# Fitting a minibinder to MsrA

How can a small helical protein cover a surface that is both oily and polar? On peptide methionine sulfoxide reductase MsrA, this site mixes cysteines and aromatic rings with acidic and basic side chains. A binder must weigh close packing against hydrogen bonds and charge.

Target sequence: MQTIILGGGCFWCTESVFSHVKGVIDVTSGYMGGDEVTANYKAVCGGDTGHIEVIKVDFDETIIPLETVLDIFFATHDPTTQDRQGNDVGRQYASVVFYTDEAQQKPTIDRVIGKLRDEQGIKVVTEVHPAAQFFPAEDYHQDYYANNPTQSYCNFVIPPKLAKLKQYFSGFMIEQ

Starting binder, 64 residues: MKVKDMSAHDIFRLIVSYREEGEYEELLDFLDEVIDAFEDDDDDYNLYKIAYYEAVNVKRELLR

Backbone model:
């Protein structure tokens, strides 16, 4: 069992992707990088709290290796735009990997990023930091797309990411 | 911050936040801002026009 914290834009989107991944035990949406007093959606939405929207991913490394978790992460968001994910502009939408065990995780993180940069020529701007305090998001943000499958924005932006998961990582996808 | 300067994603999520937290006076004010900002947008598949339709529908539900 390992834990890693990933920021890849709106946590509704990243949470939906990882909730479909075999070997992922739990996915919790939340905030990291700012203070407890501003660890709420309305404050974070302003973009000036230091918080990044993240998911906390608990996974069984005997079922899915960390490298594959990271490959899915980098395939399902844009790691090339500083403090931005598409039309979502701000610090809260930064591409970030927060590791919870430097010895166990950082060599793999560096190798995956190195492959993207050196072998694929991708200008990865993803930040890599030790994890800080994780603040869970409000309960109504958890599993949002699963609980609101007809919400218009989610139906516009999430299915393309799930299609990528199915296309490139079908062996690790949970059928829903 | 002006509604026109927000991402469409932030508009949708702020509507959700106001509703779930029971802040209905703030929600109605925000919905009016969204409606005013985007009612003249003529692209029905623009994310901001989709936000306009969401704001109209939510306002209708709140005032029924």
């Amino acid at each position: 069992m390992q834990t890693i914290i990933l920021g890849g834009g709106c946590f509704w989107c990243t949470e939906s992707v990882f909730s479909h991944v075999k070997g992922v035990i739990d996915v919790t949406s939340g905030y990291m990088g700012g203070d407890e007093v501003t660890a709420n959606y309305k404050a974070v939405c302003g973009g000036d709290t230091g918080h990044i929207e993240v998911i906390k991913v608990d996974f069984d490394e005997t079922i899915i290796p960390l490298e594959t978790v990271l490959d899915i992460f980098f395939a399902t968001h844009d790691p090339t735009t500083q403090d931005r994910q598409g039309n979502d502009v701000g610090r809260q939408y930064a591409s970030v990997v927060f590791y919870t065990d430097e010895a166990q995780q950082k060599p793999t993180i560096d190798r995956v990023i190195g492959k993207l940069r050196d072998e694929q020529g991708i200008k990865v701007v993803t930040e890599v930091h030790p994890a800080a305090q994780f603040f869970p998001a409000e309960d109504y943000h958890q599993d949002y797309y699963a609980n609101n499958p007809t919400q218009s924005y989610c139906n516009f932006v999430i299915p393309p990411k799930l299609a990528k998961l199915k296309q490139y990582f079908s062996g690790f996808m949970i059928e829903q | 911050m002006k509604v026109k300067d927000m991402s469409a994603h932030d508009i949708f999520r702020l509507i959700v936040s106001y509703r779930e937290e029971g802040e209905y006076e703030e929600l109605l004010d925000f919905l009016d801002e969204v409606i005013d900002a985007f009612e003249d947008d003529d692209d029905d598949y623009n994310l901001y026009k989709i936000a306009y339709y969401e704001a109209v529908n939510v306002k209708r539900e709140l005032l029924r």

All structures and binding changes here are a model's predictions, not experimental observations. Every swap is made in the binder and compared with the incumbent, the best design so far.

## Trial 1: F12M

The binder's F12, in helix 1, rests against the target's Y153. What happens when its ring becomes a flexible methionine?

Result: The swap is expected to make little difference and is not kept. M12 also meets Y153, suggesting that this contact does not require a ring.

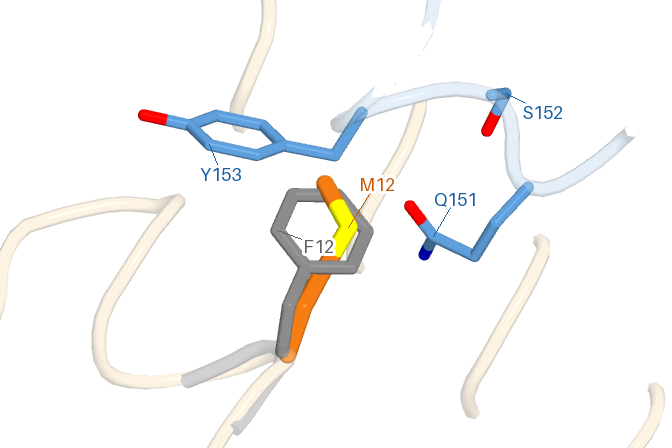
F12M beside target Q151, S152 and Y153, with the old side chain gray, the new one orange and target residues blue. Dashes in these pictures mark polar contacts in a single prediction; only those that persist from model to model count as bonds in the text.

## Trial 2: L47Y

In helix 3, L47 packs against the target's Y153 and F156. How does a larger, aromatic tyrosine compare?

Result: The two are about level by the score, so leucine stays. Y47 keeps both contacts and reaches target V157, with no evident benefit.

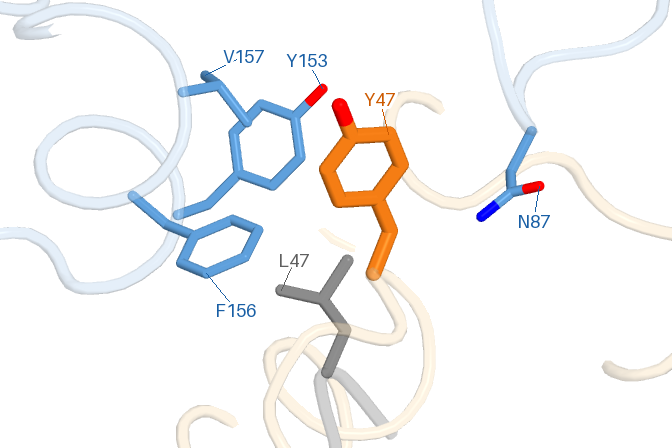
L47Y with target N87, Y153, F156 and V157.

## Trial 3: E20L

E20, in helix 1, lies against the ring of the target's Y140. What does trading its charge for a hydrophobic leucine do?

Result: This is expected to hurt, and the swap is dropped. The model cannot place the binder with confidence. Glutamate may suit a partly exposed spot, packing with its stem while its tip stays in water.

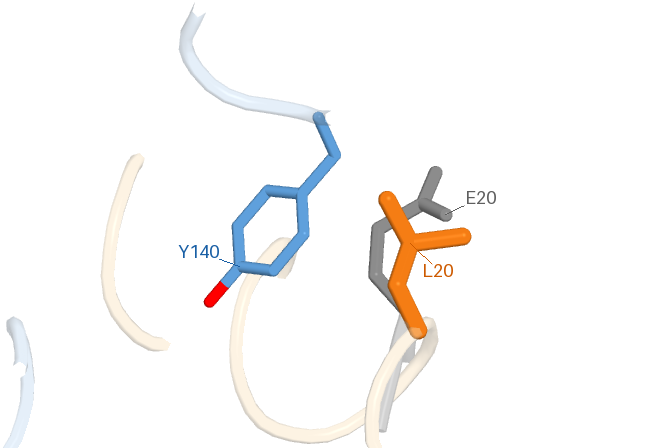
E20L with target Y140.

## Trial 4: R13A

R13, in helix 1, packs against the target's C10, W12 and Y41, hydrogen-bonds to Y41 and Y93, and forms a salt bridge with E53. What if it shrinks to alanine?

Result: The variant is superior by the score and becomes the incumbent. A13 touches just W12 and Y41. The binder's S7 gains a hydrogen bond to target Y93, while its A8 meets Y153 and bonds to D88 through the backbone. Binder H9 loses its side-chain contacts with D88. Arginine's bulk and the cost of burying its charge may have outweighed its bonds.

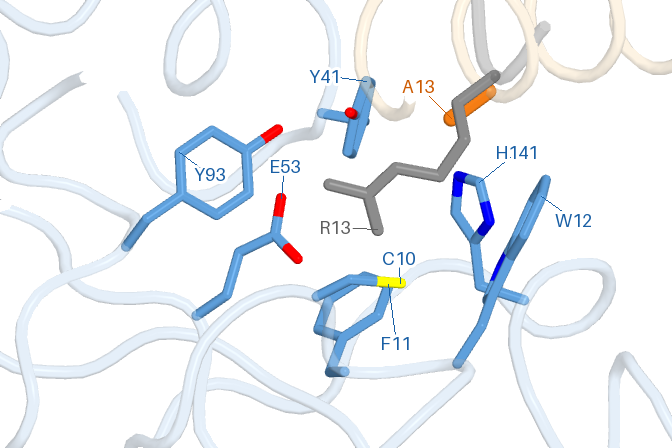
R13A with target C10, F11, W12, Y41, E53, Y93 and H141.

## Trial 5: D10S

D10, in helix 1, hydrogen-bonds to the target's Y41 and Y93, touches C45 and Y93, and sits near the acidic E53. How does a neutral serine fare?

Result: Serine is expected to help and is carried forward. S10 retains only the bond to Y93. Elsewhere, binder L47 reaches target N87, while binder S7 loses its bond to D88 and A8 leaves Y153. Relief of the repulsion from E53 is a likely reason for the gain.

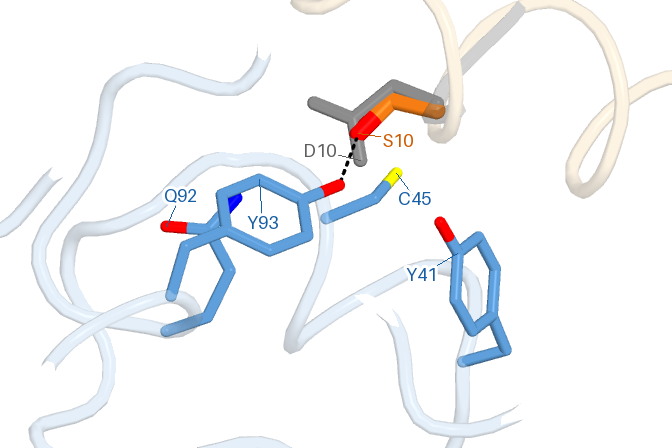
D10S with target Y41, C45, Q92 and Y93.

## Trial 6: S17Y

S17, in helix 1, touches the target's Y140 and hydrogen-bonds to Y140 and H141. What comes of putting tyrosine here?

Result: The design is far inferior by the score and is discarded. Y17 gives up those contacts and leans on target K42, whose salt bridge with binder E21 disappears. The ring is probably too large for serine's niche.

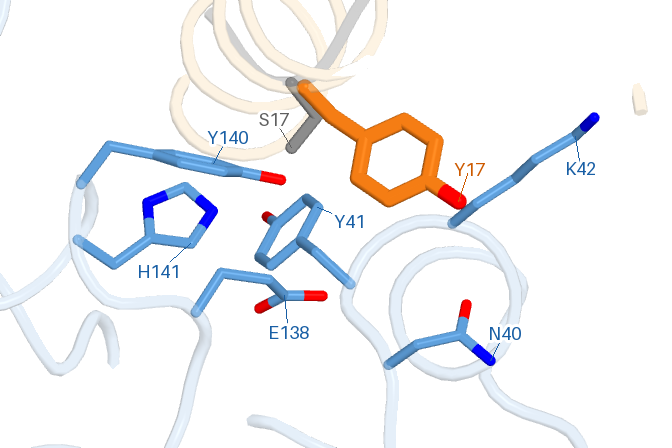
S17Y with target N40, Y41, K42, E138, Y140 and H141.

## Trial 7: M1Q

The binder's first residue, M1, lies in a loop and touches the target's G46. What changes with a polar glutamine?

Result: Little change is predicted, and the incumbent stands. Q1 finds no lasting partner, so the terminal contact seems dispensable.

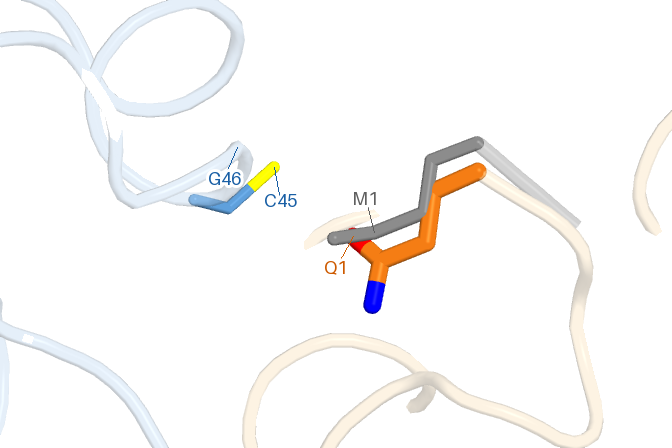
M1Q with target C45 and G46.

## Trial 8: E21A

E21, in helix 1, forms a salt bridge with the target's K42 and both packs against and hydrogen-bonds to Y140, but sits near the like-charged E138. How does alanine compare?

Result: The swap is expected to hurt badly, so glutamate stays. A21 makes no stable contact with the target. Glutamate's favorable interactions apparently outweigh the nearby repulsion.

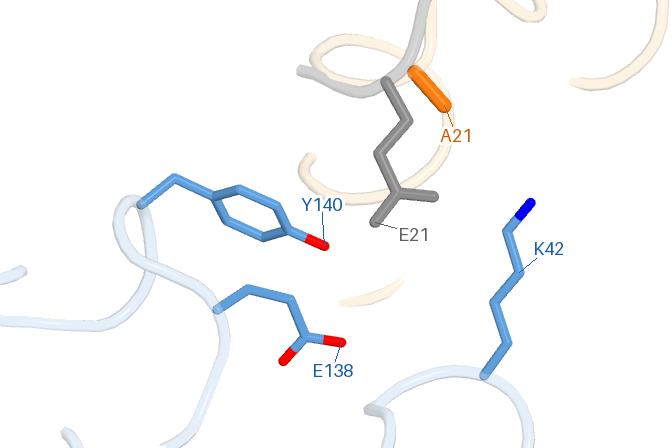
E21A with target K42, E138 and Y140.

## Trial 9: H9D and E21Y

In the incumbent, H9 of helix 1 sits among the target's C10, W12, Y41, Y93 and Y153, hydrogen-bonding to Y41 and Y93 and, through its backbone, to D88. E21 engages target K42 and Y140. What follows from aspartate at 9 together with tyrosine at 21?

Result: By the score, the pair is much inferior and is rejected. No reliable binding arrangement emerges. Burying an acid in an aromatic pocket could be costly, as could losing E21's charge, but the effects cannot be separated.

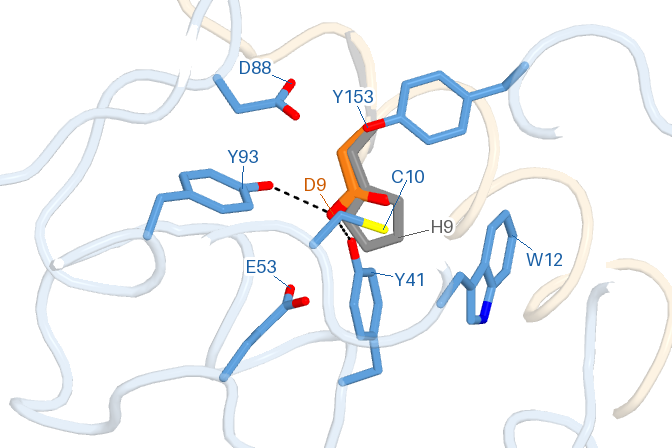
H9D with target C10, W12, Y41, E53, D88, Y93 and Y153.

## Trial 10: L14E

L14, in helix 1, packs against the target's K42 and C45. What does glutamate do beside that lysine?

Result: It is expected to hurt greatly, and leucine remains. The binder's position becomes uncertain. This spot probably needs nonpolar contact with the lysine's stem and the cysteine more than it needs an opposite charge.

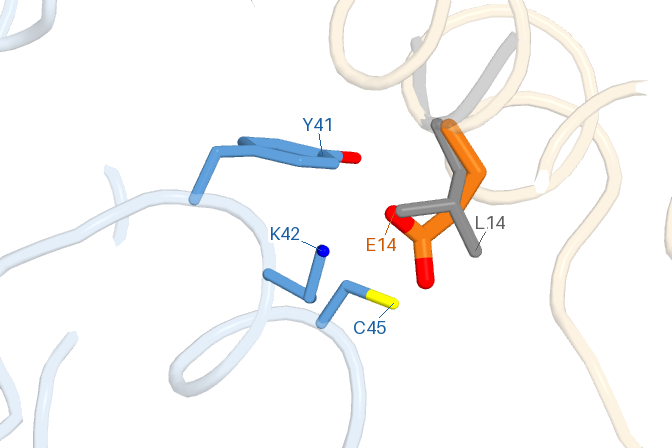
L14E with target Y41, K42 and C45.

## Trial 11: E54D

E54, in helix 3, only grazes the target's Q151 and S152. Does shortening it to aspartate matter?

Result: The score is essentially unmoved, and the swap is not adopted. D54 has no persistent target contact, though binder A8 regains Y153. Position 54 appears peripheral.

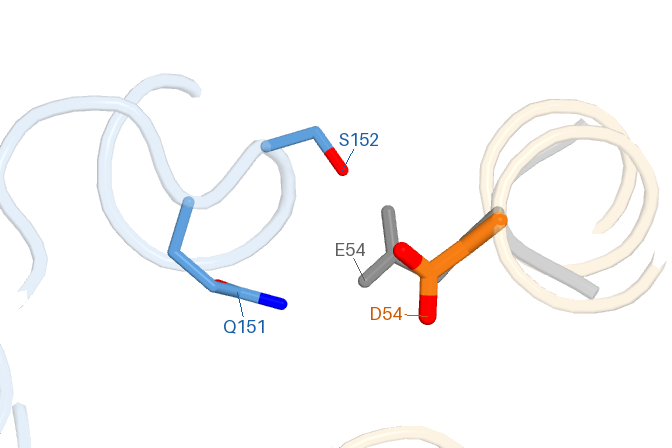
E54D with target Q151 and S152.

## Trial 12: A8R and F12L

In helix 1, A8 bonds through its backbone to the target's D88, and F12 now touches target W12 and Y153. How do arginine at 8 and leucine at 12 fare together?

Result: The combination is inferior by the score and is set aside. R8 packs against N87 and Y153 but loses the backbone bond, while L12 keeps both of phenylalanine's partners. Neighboring contacts also shift, with binder S7 bonding to D88 and binder L47 leaving N87. The lost backbone bond may matter, but neither swap can be blamed alone.

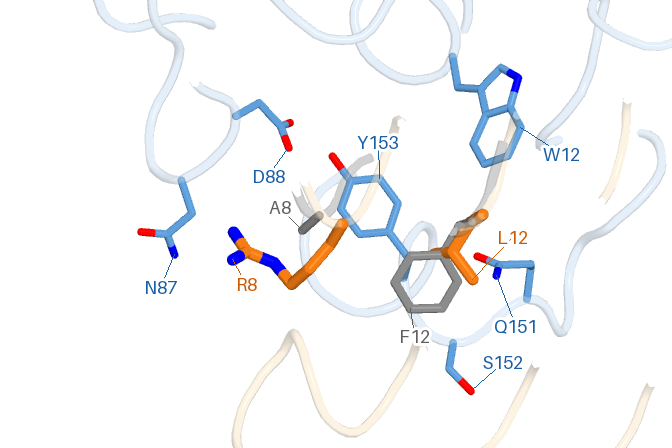
A8R and F12L with target W12, N87, D88, Q151, S152 and Y153.

## Trial 13: H9F

H9 occupies the pocket around the target's C10 and W12, hydrogen-bonding to Y41 and Y93. What happens with phenylalanine, whose ring cannot make those bonds?

Result: The swap is expected to help, giving a new incumbent. F9 keeps histidine's packing partners and backbone bond to D88, and also reaches target F11 and E53. Binder S10 loses its bond to Y93, and binder L47 leaves N87. Filling the pocket with a nonpolar ring seems worth more than the lost bonds.

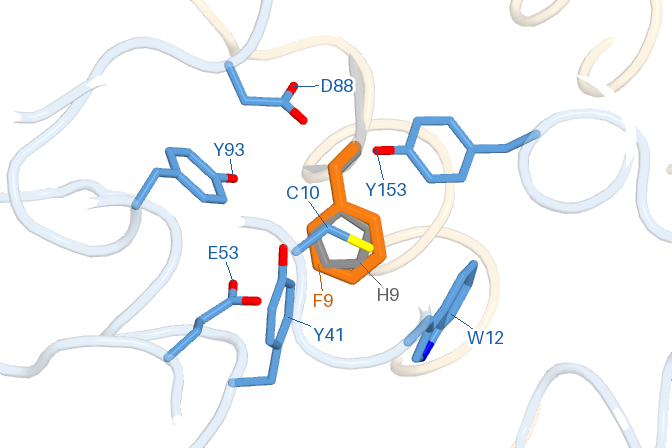
H9F with target C10, W12, Y41, E53, D88, Y93 and Y153.

## Trial 14: S17T and I50F

S17 bonds to the target's Y140 and H141, while I50, in helix 3, rests on target S152 and F156. What is the effect of enlarging them to threonine and phenylalanine?

Result: Superior by the score, this design takes over with both swaps. T17 loses the bond to Y140 but keeps the one to H141, and packs against Y41, K42 and Y140. F50 has isoleucine's partners. Binder A8 and F12 gain contacts with target Y153 and Q151, respectively. An added methyl may fit where tyrosine did not, and F50 may cover F156 better, but the credit cannot be divided.

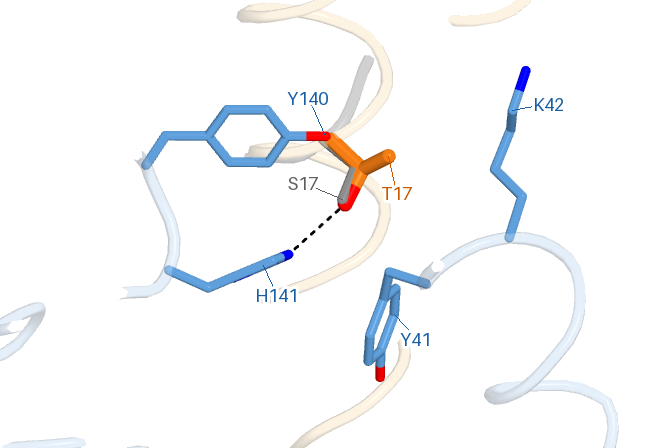
S17T with target Y41, K42, Y140 and H141.

## Trial 15: V58T

V58, in helix 3, has no regular contact with the target. Does the similarly shaped but polar threonine change anything?

Result: The swap is expected to be neutral, and valine is retained. T58 also stays off the target. Binder F12 loses its contact with Q151, at no apparent cost.

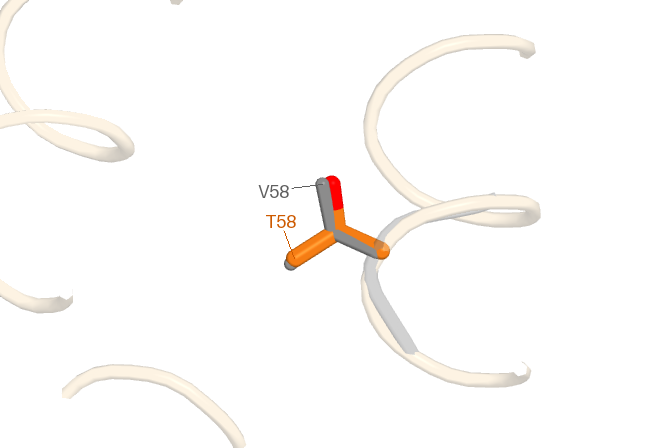
V58T, with no target residue close enough to draw.

## Trial 16: D44E

D44 lies in a binder loop and has no steady partner on the target. What about the longer glutamate?

Result: The score shows a near tie, so the incumbent holds. E44 likewise makes no lasting contact, which probably explains the indifference.

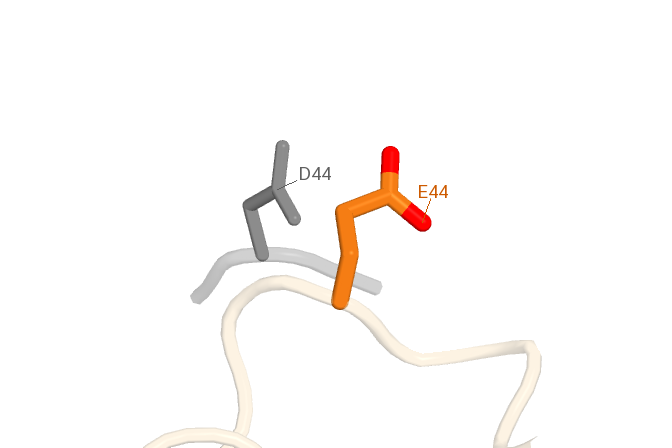
D44E, with no target residue close enough to draw.

## What does this target want from a binder?

The best design comes from trial 14 and carries H9F, D10S, R13A, S17T and I50F. It is far superior to the start by the score, and its interface is confidently predicted.

Final binder: MKVKDMSAFSIFALIVTYREEGEYEELLDFLDEVIDAFEDDDDDYNLYKFAYYEAVNVKRELLR

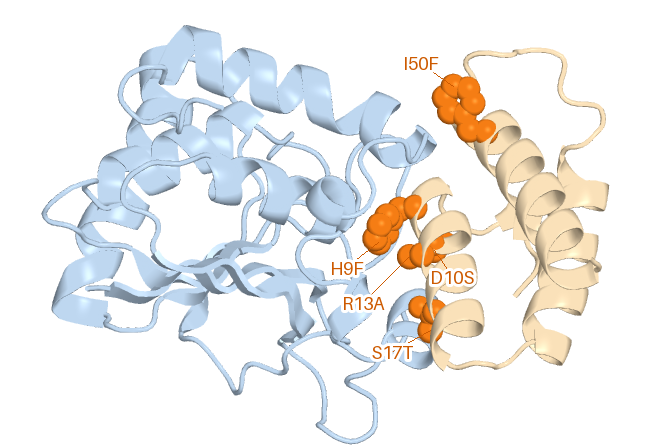
The final complex, with the target pale blue, the binder pale orange and side chains that differ from the start as orange spheres.

The predictions favor an interface carried mainly by helix 1. Binder position 9 suits a nonpolar ring in the pocket by the target's C10 and W12, with small, neutral residues at 10 and 13. Position 14 suits a hydrophobic side chain against target K42 and C45, and 17 a compact hydroxyl-bearing one near H141.

Glutamates are favored at binder positions 20 and 21, beside target Y140. In the final model, E21 keeps its hydrogen bond to Y140, while binder E23 supplies the salt bridge to K42. The backbone at binder positions 8 and 9 bonds to target D88, and hydrophobic residues at 12, 47 and 50 cover the target helix bearing Y153 and F156.

The predictions argue against acids at 10 or 14, arginine at 13, tyrosine at 17, leucine at 20 and alanine at 21. The swaps tried at 1, 44, 54 and 58 matter little. Here, a good fit appears to count for more than a long roster of polar bonds.